The target is a bacterial protein annotated as "polyketide cyclase/dehydrase and lipid transport", possibly a single domain of it.

Target sequence: MLIIKHTLETTATPTQIWQVWQDVENWNSWDHGTEFSRLDGPFQTGTSGCLKPIEGPLLKTLLTHVEPFKMFVQEAKLFLARAVMTHSMTQIAGKTQITFQTEIRGPLAFLFACLLGHSIKKKIPIEMEEMLKKAKTLE

Starting binder: SELEEYARFLARPEVKKILAIMRDIDDKIDAVDAKLAEDGVSKKDRARLEAEKAGLQAEFAKEDEKFQVLRARVMAEIRAQ

Co-folded model of the target and the binder:
């Protein structure tokens, strides 16, 4: 069940953006809905971790796909559902396009879409702008 | 509202029953994953736990299929009212 797919253009480079994405323990510096986030290993496909939203329980996470300097997919476990968060970048005409996509899947996906969908739709564009501001500060 | 319609769906006894079954299976999968995450798991124990997890995942998928069929029927009934 697709919640949002949002795309922005930026002058931030793929290297700058990737540095921000792989720095999971500092995601709360630009994602203000997250209290903390952590990985149990390297930023690669198959690595588990956790994410604590400011509002809500600790969520177990899994990186299901990681393509360095291009994209990653993180799944967060809900109750009989999972949030599938896709982050991708593509080069177009000398600029970078960034896309964040959130889907909710599983038996109770509709429940979580009703409870969280409006908040997710509102927060994702803001989180992307803040992420890009941080990325632009990196060398 | 869509939330009110979904609340009516979740209140159905047949829906509650299948969600309880799926919750139980999901809890068992979580327990297996917790054991797999422990240090010092032998190759033999890892293989056994992965096989157990695969069986539980297959059970979950069968219940999820039943749930999706039930959801489609009941939600159509609710929305037709």

All structures and outcomes here are computed predictions, and none has been checked by experiment.

## Design 1: position 67

The mutation is F to V at position 67, in the binder's third helix. Honestly, this mutant looks like a big step backward in the prediction. F67 rests against P107 in a target loop, whereas with V67 the binder cannot be placed on the target with any confidence. Valine is short, beta-branched and a poor helix former, so it may provide too little nonpolar surface or unsettle the helix. The starting binder remains the running best.

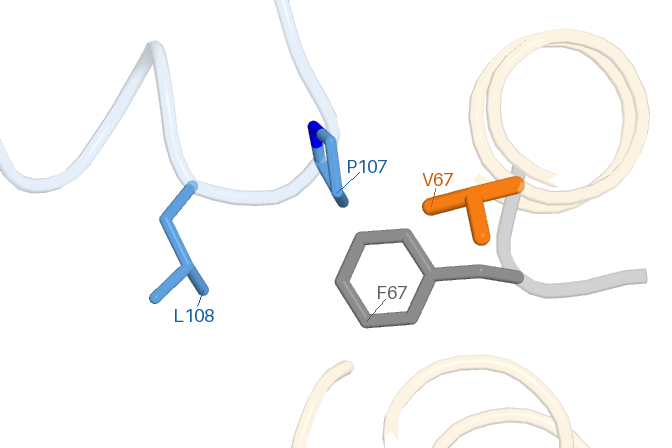
F to V at position 67 beside target P107 and L108, with the old side chain in gray, the new one in orange and target residues in blue. Throughout, dashed lines are the polar contacts of just the one model drawn; the text counts only contacts that most of the models share.

## Design 2: position 65

After E to A at position 65, the predicted affinity for the target is much higher. Neither side chain at this third-helix position makes lasting contact with the target. The gains appear elsewhere: binder Y6 now meets target C114, and binder F9 and F67 both reach target F110. Alanine favors helices, so it may help the bundle settle against the target, though that is an inference. This becomes the running best.

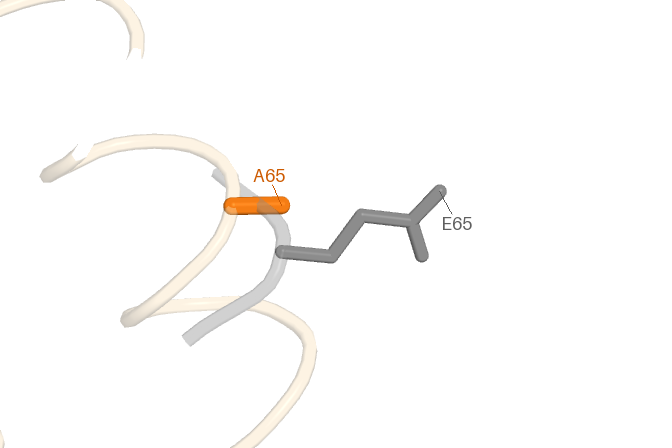
E to A at position 65, with no target residue near enough to be drawn.

## Design 3: position 10

According to the prediction, L to K at position 10 makes the binder worse at holding the target. L10, in the first helix, lies against target L111. Lysine keeps no stable contact there, and binder L3 also loses its hold on target C114. A charged side chain probably suits this greasy target helix poorly, loosening the neighboring packing too. L10 stays.

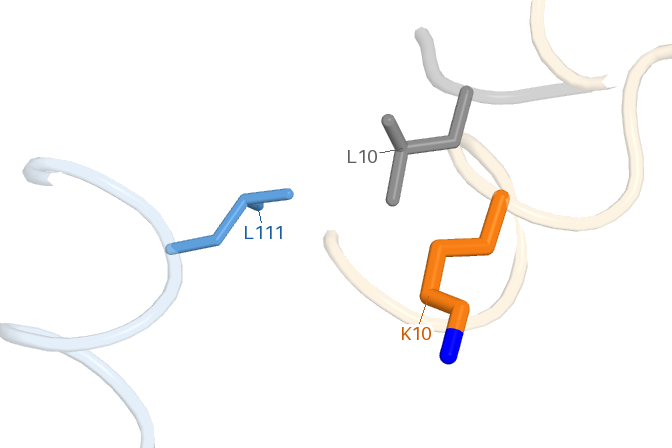
L to K at position 10, next to target L111.

## Design 4: position 34

When A to D at position 34 is applied, the modelled hold on the target should strengthen. A34, in the second helix, has no consistent target partner, while aspartate just grazes target K60. Attraction between opposite charges is a plausible reason, although so faint a contact is thin evidence. D34 joins A65 in the running best.

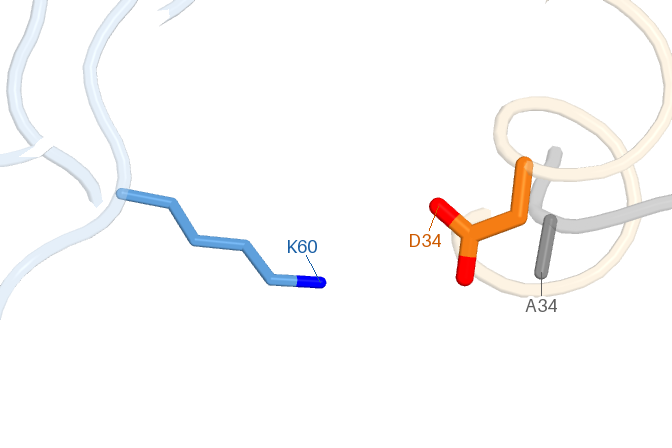
A to D at position 34, near target K60.

## Design 5: position 23

Honestly, Y in place of R at position 23 looks like a step backward in the prediction. Both residues lean from the second helix onto F79 in a target loop, so the contacts don't explain the drop. Arginine's flexibility or charge may fit here better than a rigid ring, even with an aromatic partner available. The running best keeps R23.

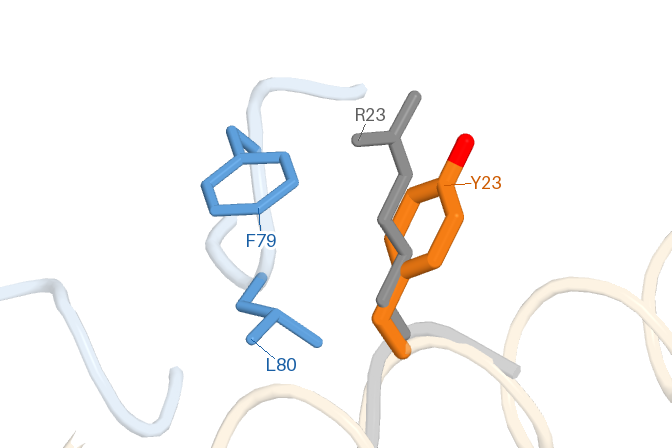
R to Y at position 23, with target F79 and L80.

## Design 6: positions 19 and 68

After L to Q at position 19 and Q to M at position 68, the computed affinity is far lower. In the running best, L19 in the second helix nestles against target L80 and L108, and Q68 in the third only brushes target P107. The double mutant has no reliable bound arrangement. I suspect the polar amide placed beside two target leucines, but neither mutation is tested alone. Both are dropped.

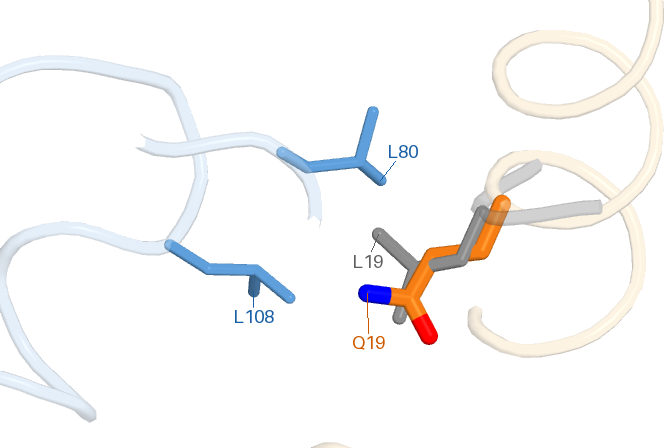
L to Q at position 19, with the variant overlaid on the earlier design's pose beside target L80 and L108.

## Design 7: position 6

According to the prediction, Y to R at position 6 makes the binder much worse at holding the target. Y6, in the first helix, spreads across target F110, L111 and C114. Arginine reaches the same residues and even adds a hydrogen bond to the backbone of F110. The likely cost is partly burying a charge on a nonpolar patch, where the new bond would not repay the loss of surrounding water. Y6 is retained.

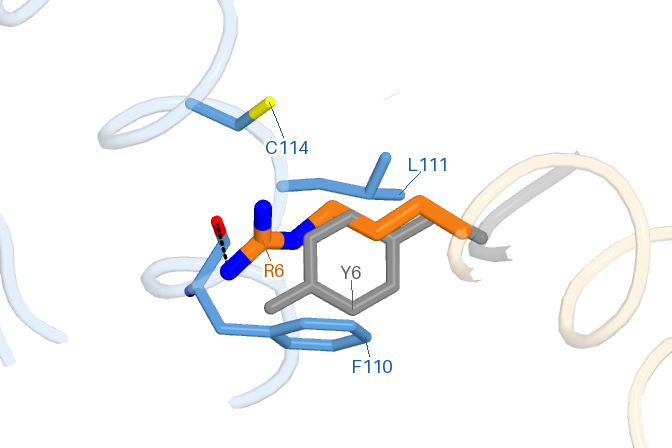
Y to R at position 6, against target F110, L111 and C114.

## Design 8: position 22

When M to N at position 22 is applied, binding is expected to weaken sharply. From the second helix, M22 bridges target L80 and P107, which sit in separate loops. The shorter, polar asparagine touches only L80. Elsewhere, binder D34 gains a salt bridge with target K60 and binder Q68 a hydrogen bond to the backbone of target P107, but these apparently cannot replace the lost hydrophobic packing. The running best is unchanged.

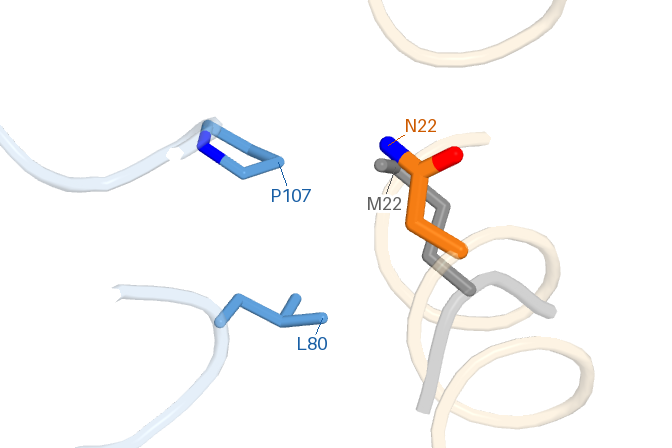
M to N at position 22, with target L80 and P107.

## Design 9: positions 9 and 22

This design combines F to L at position 9 with M to L at position 22. Honestly, the double mutant looks like an improvement in the prediction. L9, in the first helix, keeps the contact with target F110, and L22 still spans target L80 and P107. Binder Q68 also gains a hydrogen bond to the P107 backbone.

Leucine keeps both sites nonpolar and sits comfortably in a helix, which may allow a snugger fit. The credit can't be divided between the two mutations, and both enter the running best.

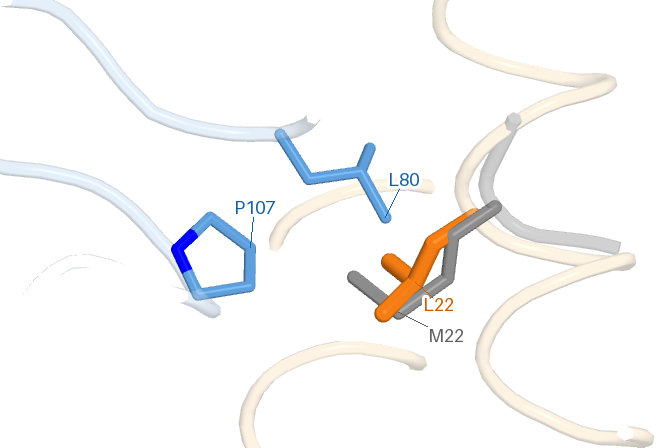
M to L at position 22, with target L80 and P107.

## Design 10: position 30

After D to W at position 30, the predicted affinity is lower. D30, in the second helix, forms a salt bridge with K77 on a target strand. Tryptophan instead lies against target K60, K77 and R82, while binder D26 switches its salt bridge from K77 to R82. The bulky ring touches more of the target, but seems to disturb the charge pairing around it, leaving K77 without either aspartate. D30 stays.

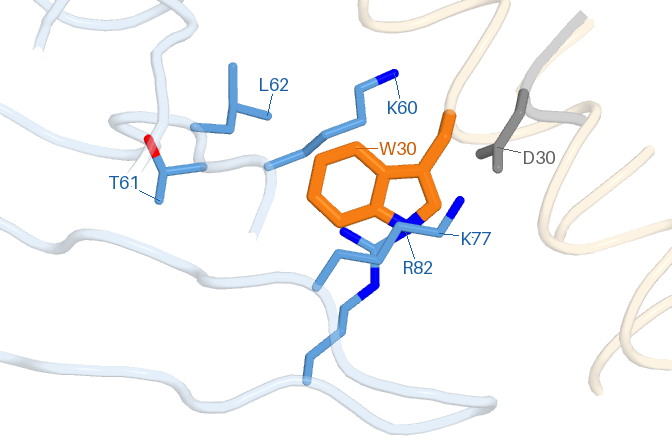
D to W at position 30, among target K60, T61, L62, K77 and R82.

## Design 11: position 30 again

According to the prediction, D to R at position 30 leaves the binder about as good at holding the target. The salt bridge from this position to target K77 disappears, and arginine finds no lasting partner. That suggests the bridge is dispensable, and that tryptophan's trouble comes more from its bulk or its effect on binder D26. With no clear gain, the running best keeps D30.

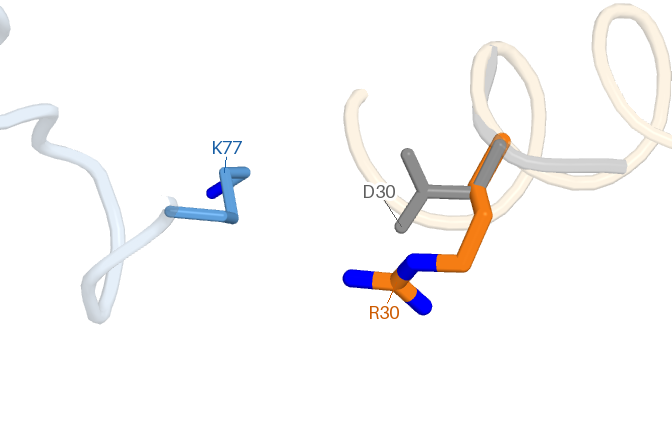
D to R at position 30, near target K77.

## Design 12: position 71

When R to K at position 71 is applied, predicted binding should persist more or less unchanged. Both side chains reach from the third helix to target F110, presumably using the hydrocarbon stem that each has below its charged tip. Binder Q68 loses its hydrogen bond to the backbone of target P107 at little apparent cost. R71 is kept.

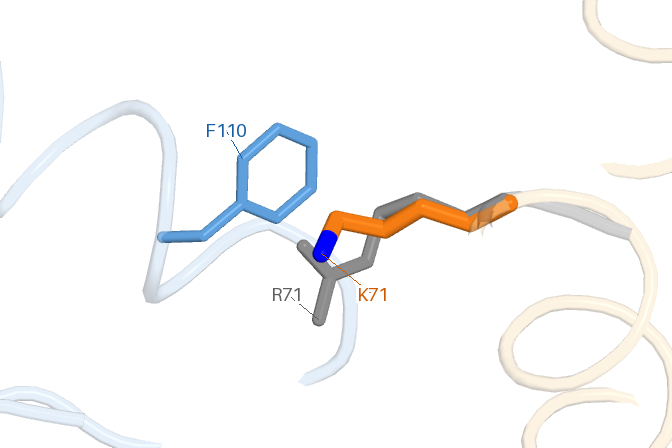
R to K at position 71, beside target F110.

## Design 13: positions 6 and 23

Here Y to L at position 6 comes with R to H at position 23. Honestly, the pair looks like a wash in the prediction. L6 holds on to target F110 and C114 but not L111, H23 still meets target F79, and binder L3 slips off target L115.

Set against arginine at position 6, this suggests that avoiding a charge matters more there than having a ring, although the two mutations could be offsetting each other. Neither is carried forward.

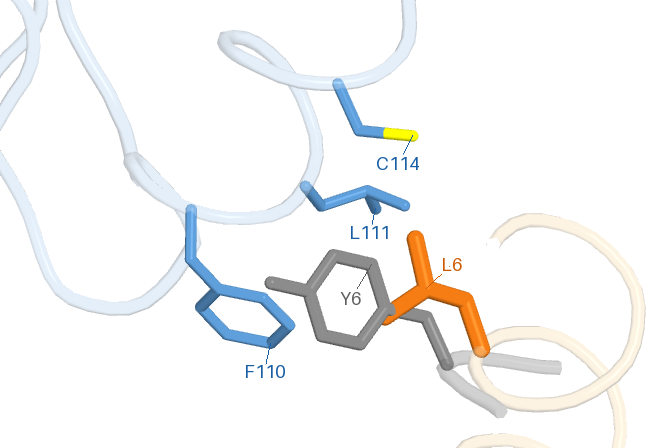
Y to L at position 6, with target F110, L111 and C114.

## Design 14: position 64

After D to W at position 64, the modelled affinity is far lower. D64, in the third helix, sits against target P107. Tryptophan touches both G106 and P107, and binder Q68 loses its hydrogen bond to the P107 backbone. Since that bond also goes in design 12 with little effect, crowding of the target loop by the large ring is the likelier explanation. D64 stays.

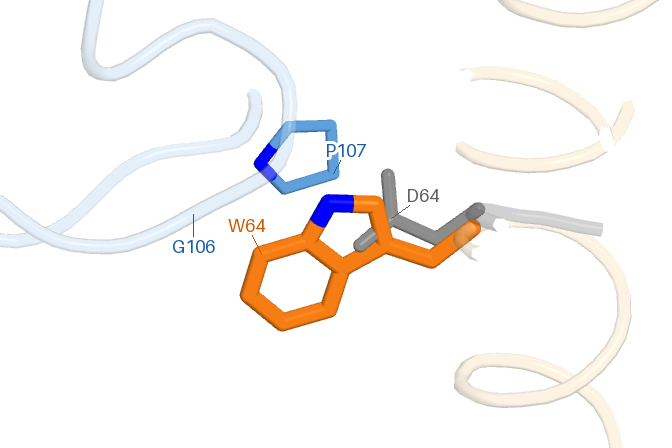
D to W at position 64, by target G106 and P107.

## Design 15: position 60

According to the prediction, F to L at position 60 makes the binder neither clearly better nor clearly worse at holding the target. F60, in the third helix, contacts target L80 and P107, while the smaller leucine engages neither consistently. Binder L22 covers the same pair, which may be why the loss is tolerated. The running best retains F60.

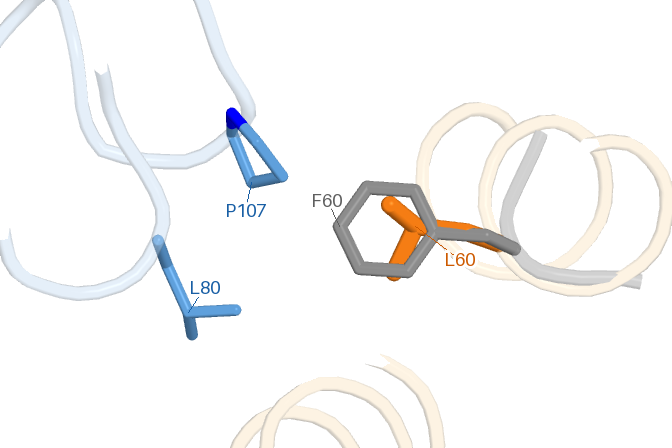
F to L at position 60, with target L80 and P107.

## Design 16: positions 2 and 3

When E to A at position 2 and L to I at position 3 are applied, binding is expected to stay about the same. At the start of the first helix, E2 rests on target C114, which alanine only skims. I3 meets target C114 and L115 just as L3 does. This end of the binder seems to tolerate modest changes of shape. Neither mutation is kept.

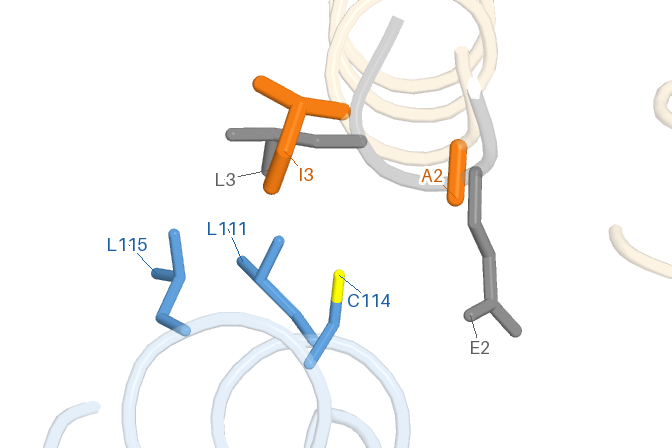
L to I at position 3 and E to A at position 2, with target L111, C114 and L115.

## Design 17: position 67 again

The mutation is F to L at position 67, and honestly, it looks like a wash in the prediction. In the running best, F67 touches target P107, L108 and F110, whereas leucine keeps only P107. The ring therefore seems optional. Leucine may cope better than valine because it is longer and more at home in a helix, though valine is tested on the starting binder, so the comparison is imperfect. F67 stays.

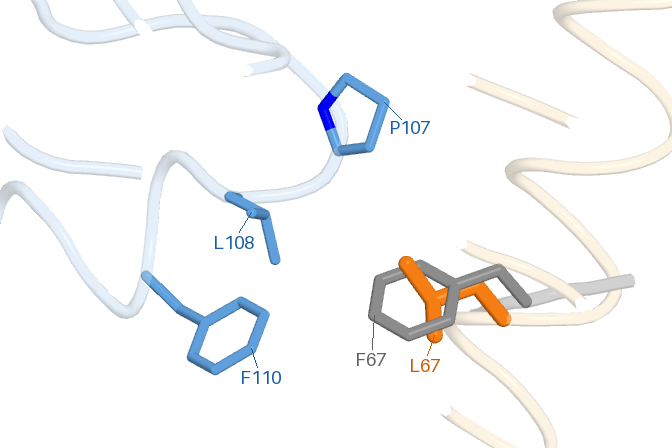
F to L at position 67, with target P107, L108 and F110.

## The overall best and what the target wants

The overall best is design 9, which has a confidently modelled interface and is predicted to bind far better than the start. It carries F to L at position 9, M to L at position 22, A to D at position 34 and E to A at position 65.

Final binder: SELEEYARLLARPEVKKILAILRDIDDKIDAVDDKLAEDGVSKKDRARLEAEKAGLQAEFAKEDAKFQVLRARVMAEIRAQ

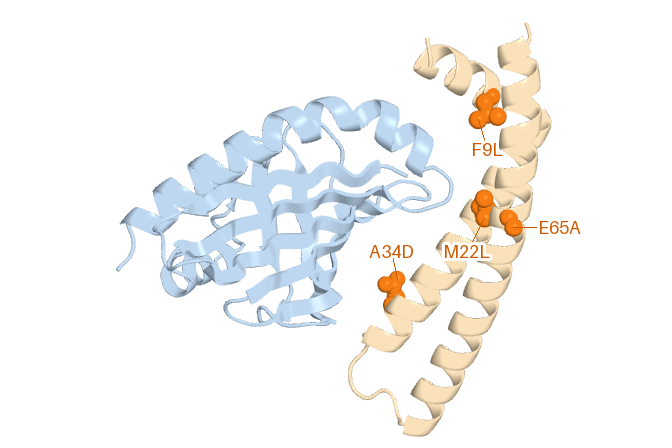
The whole final complex, with the target in pale blue, the binder in pale orange and side chains that differ from the start as orange spheres.

The predictions favor a largely nonpolar face covering two neighboring patches. Binder L3, Y6, L9 and L10 cover the target's helical F110, L111, C114 and L115, while binder L19, L22 and F67 cover its loop residues L80, P107 and L108. Leucine-sized or larger hydrophobic side chains suit these positions. Avoid positive charge at 6 or 10, a short polar residue at 22, valine at 67 and probably a polar residue at 19.

Around that core, the favored design sets binder D26 and D30 against target K77 and D34 near target K60, although the D30 salt bridge appears expendable. Binder R23 rests on target F79, and positions 2, 3, 60 and 71 accept the modest changes tried. Large rings fare badly at the rim: tyrosine at 23, tryptophan at 30 and especially tryptophan at 64.

The predictions also strongly favor alanine over glutamate at binder position 65, which makes no lasting target contact, so the residues supporting the binding face deserve attention along with those on it.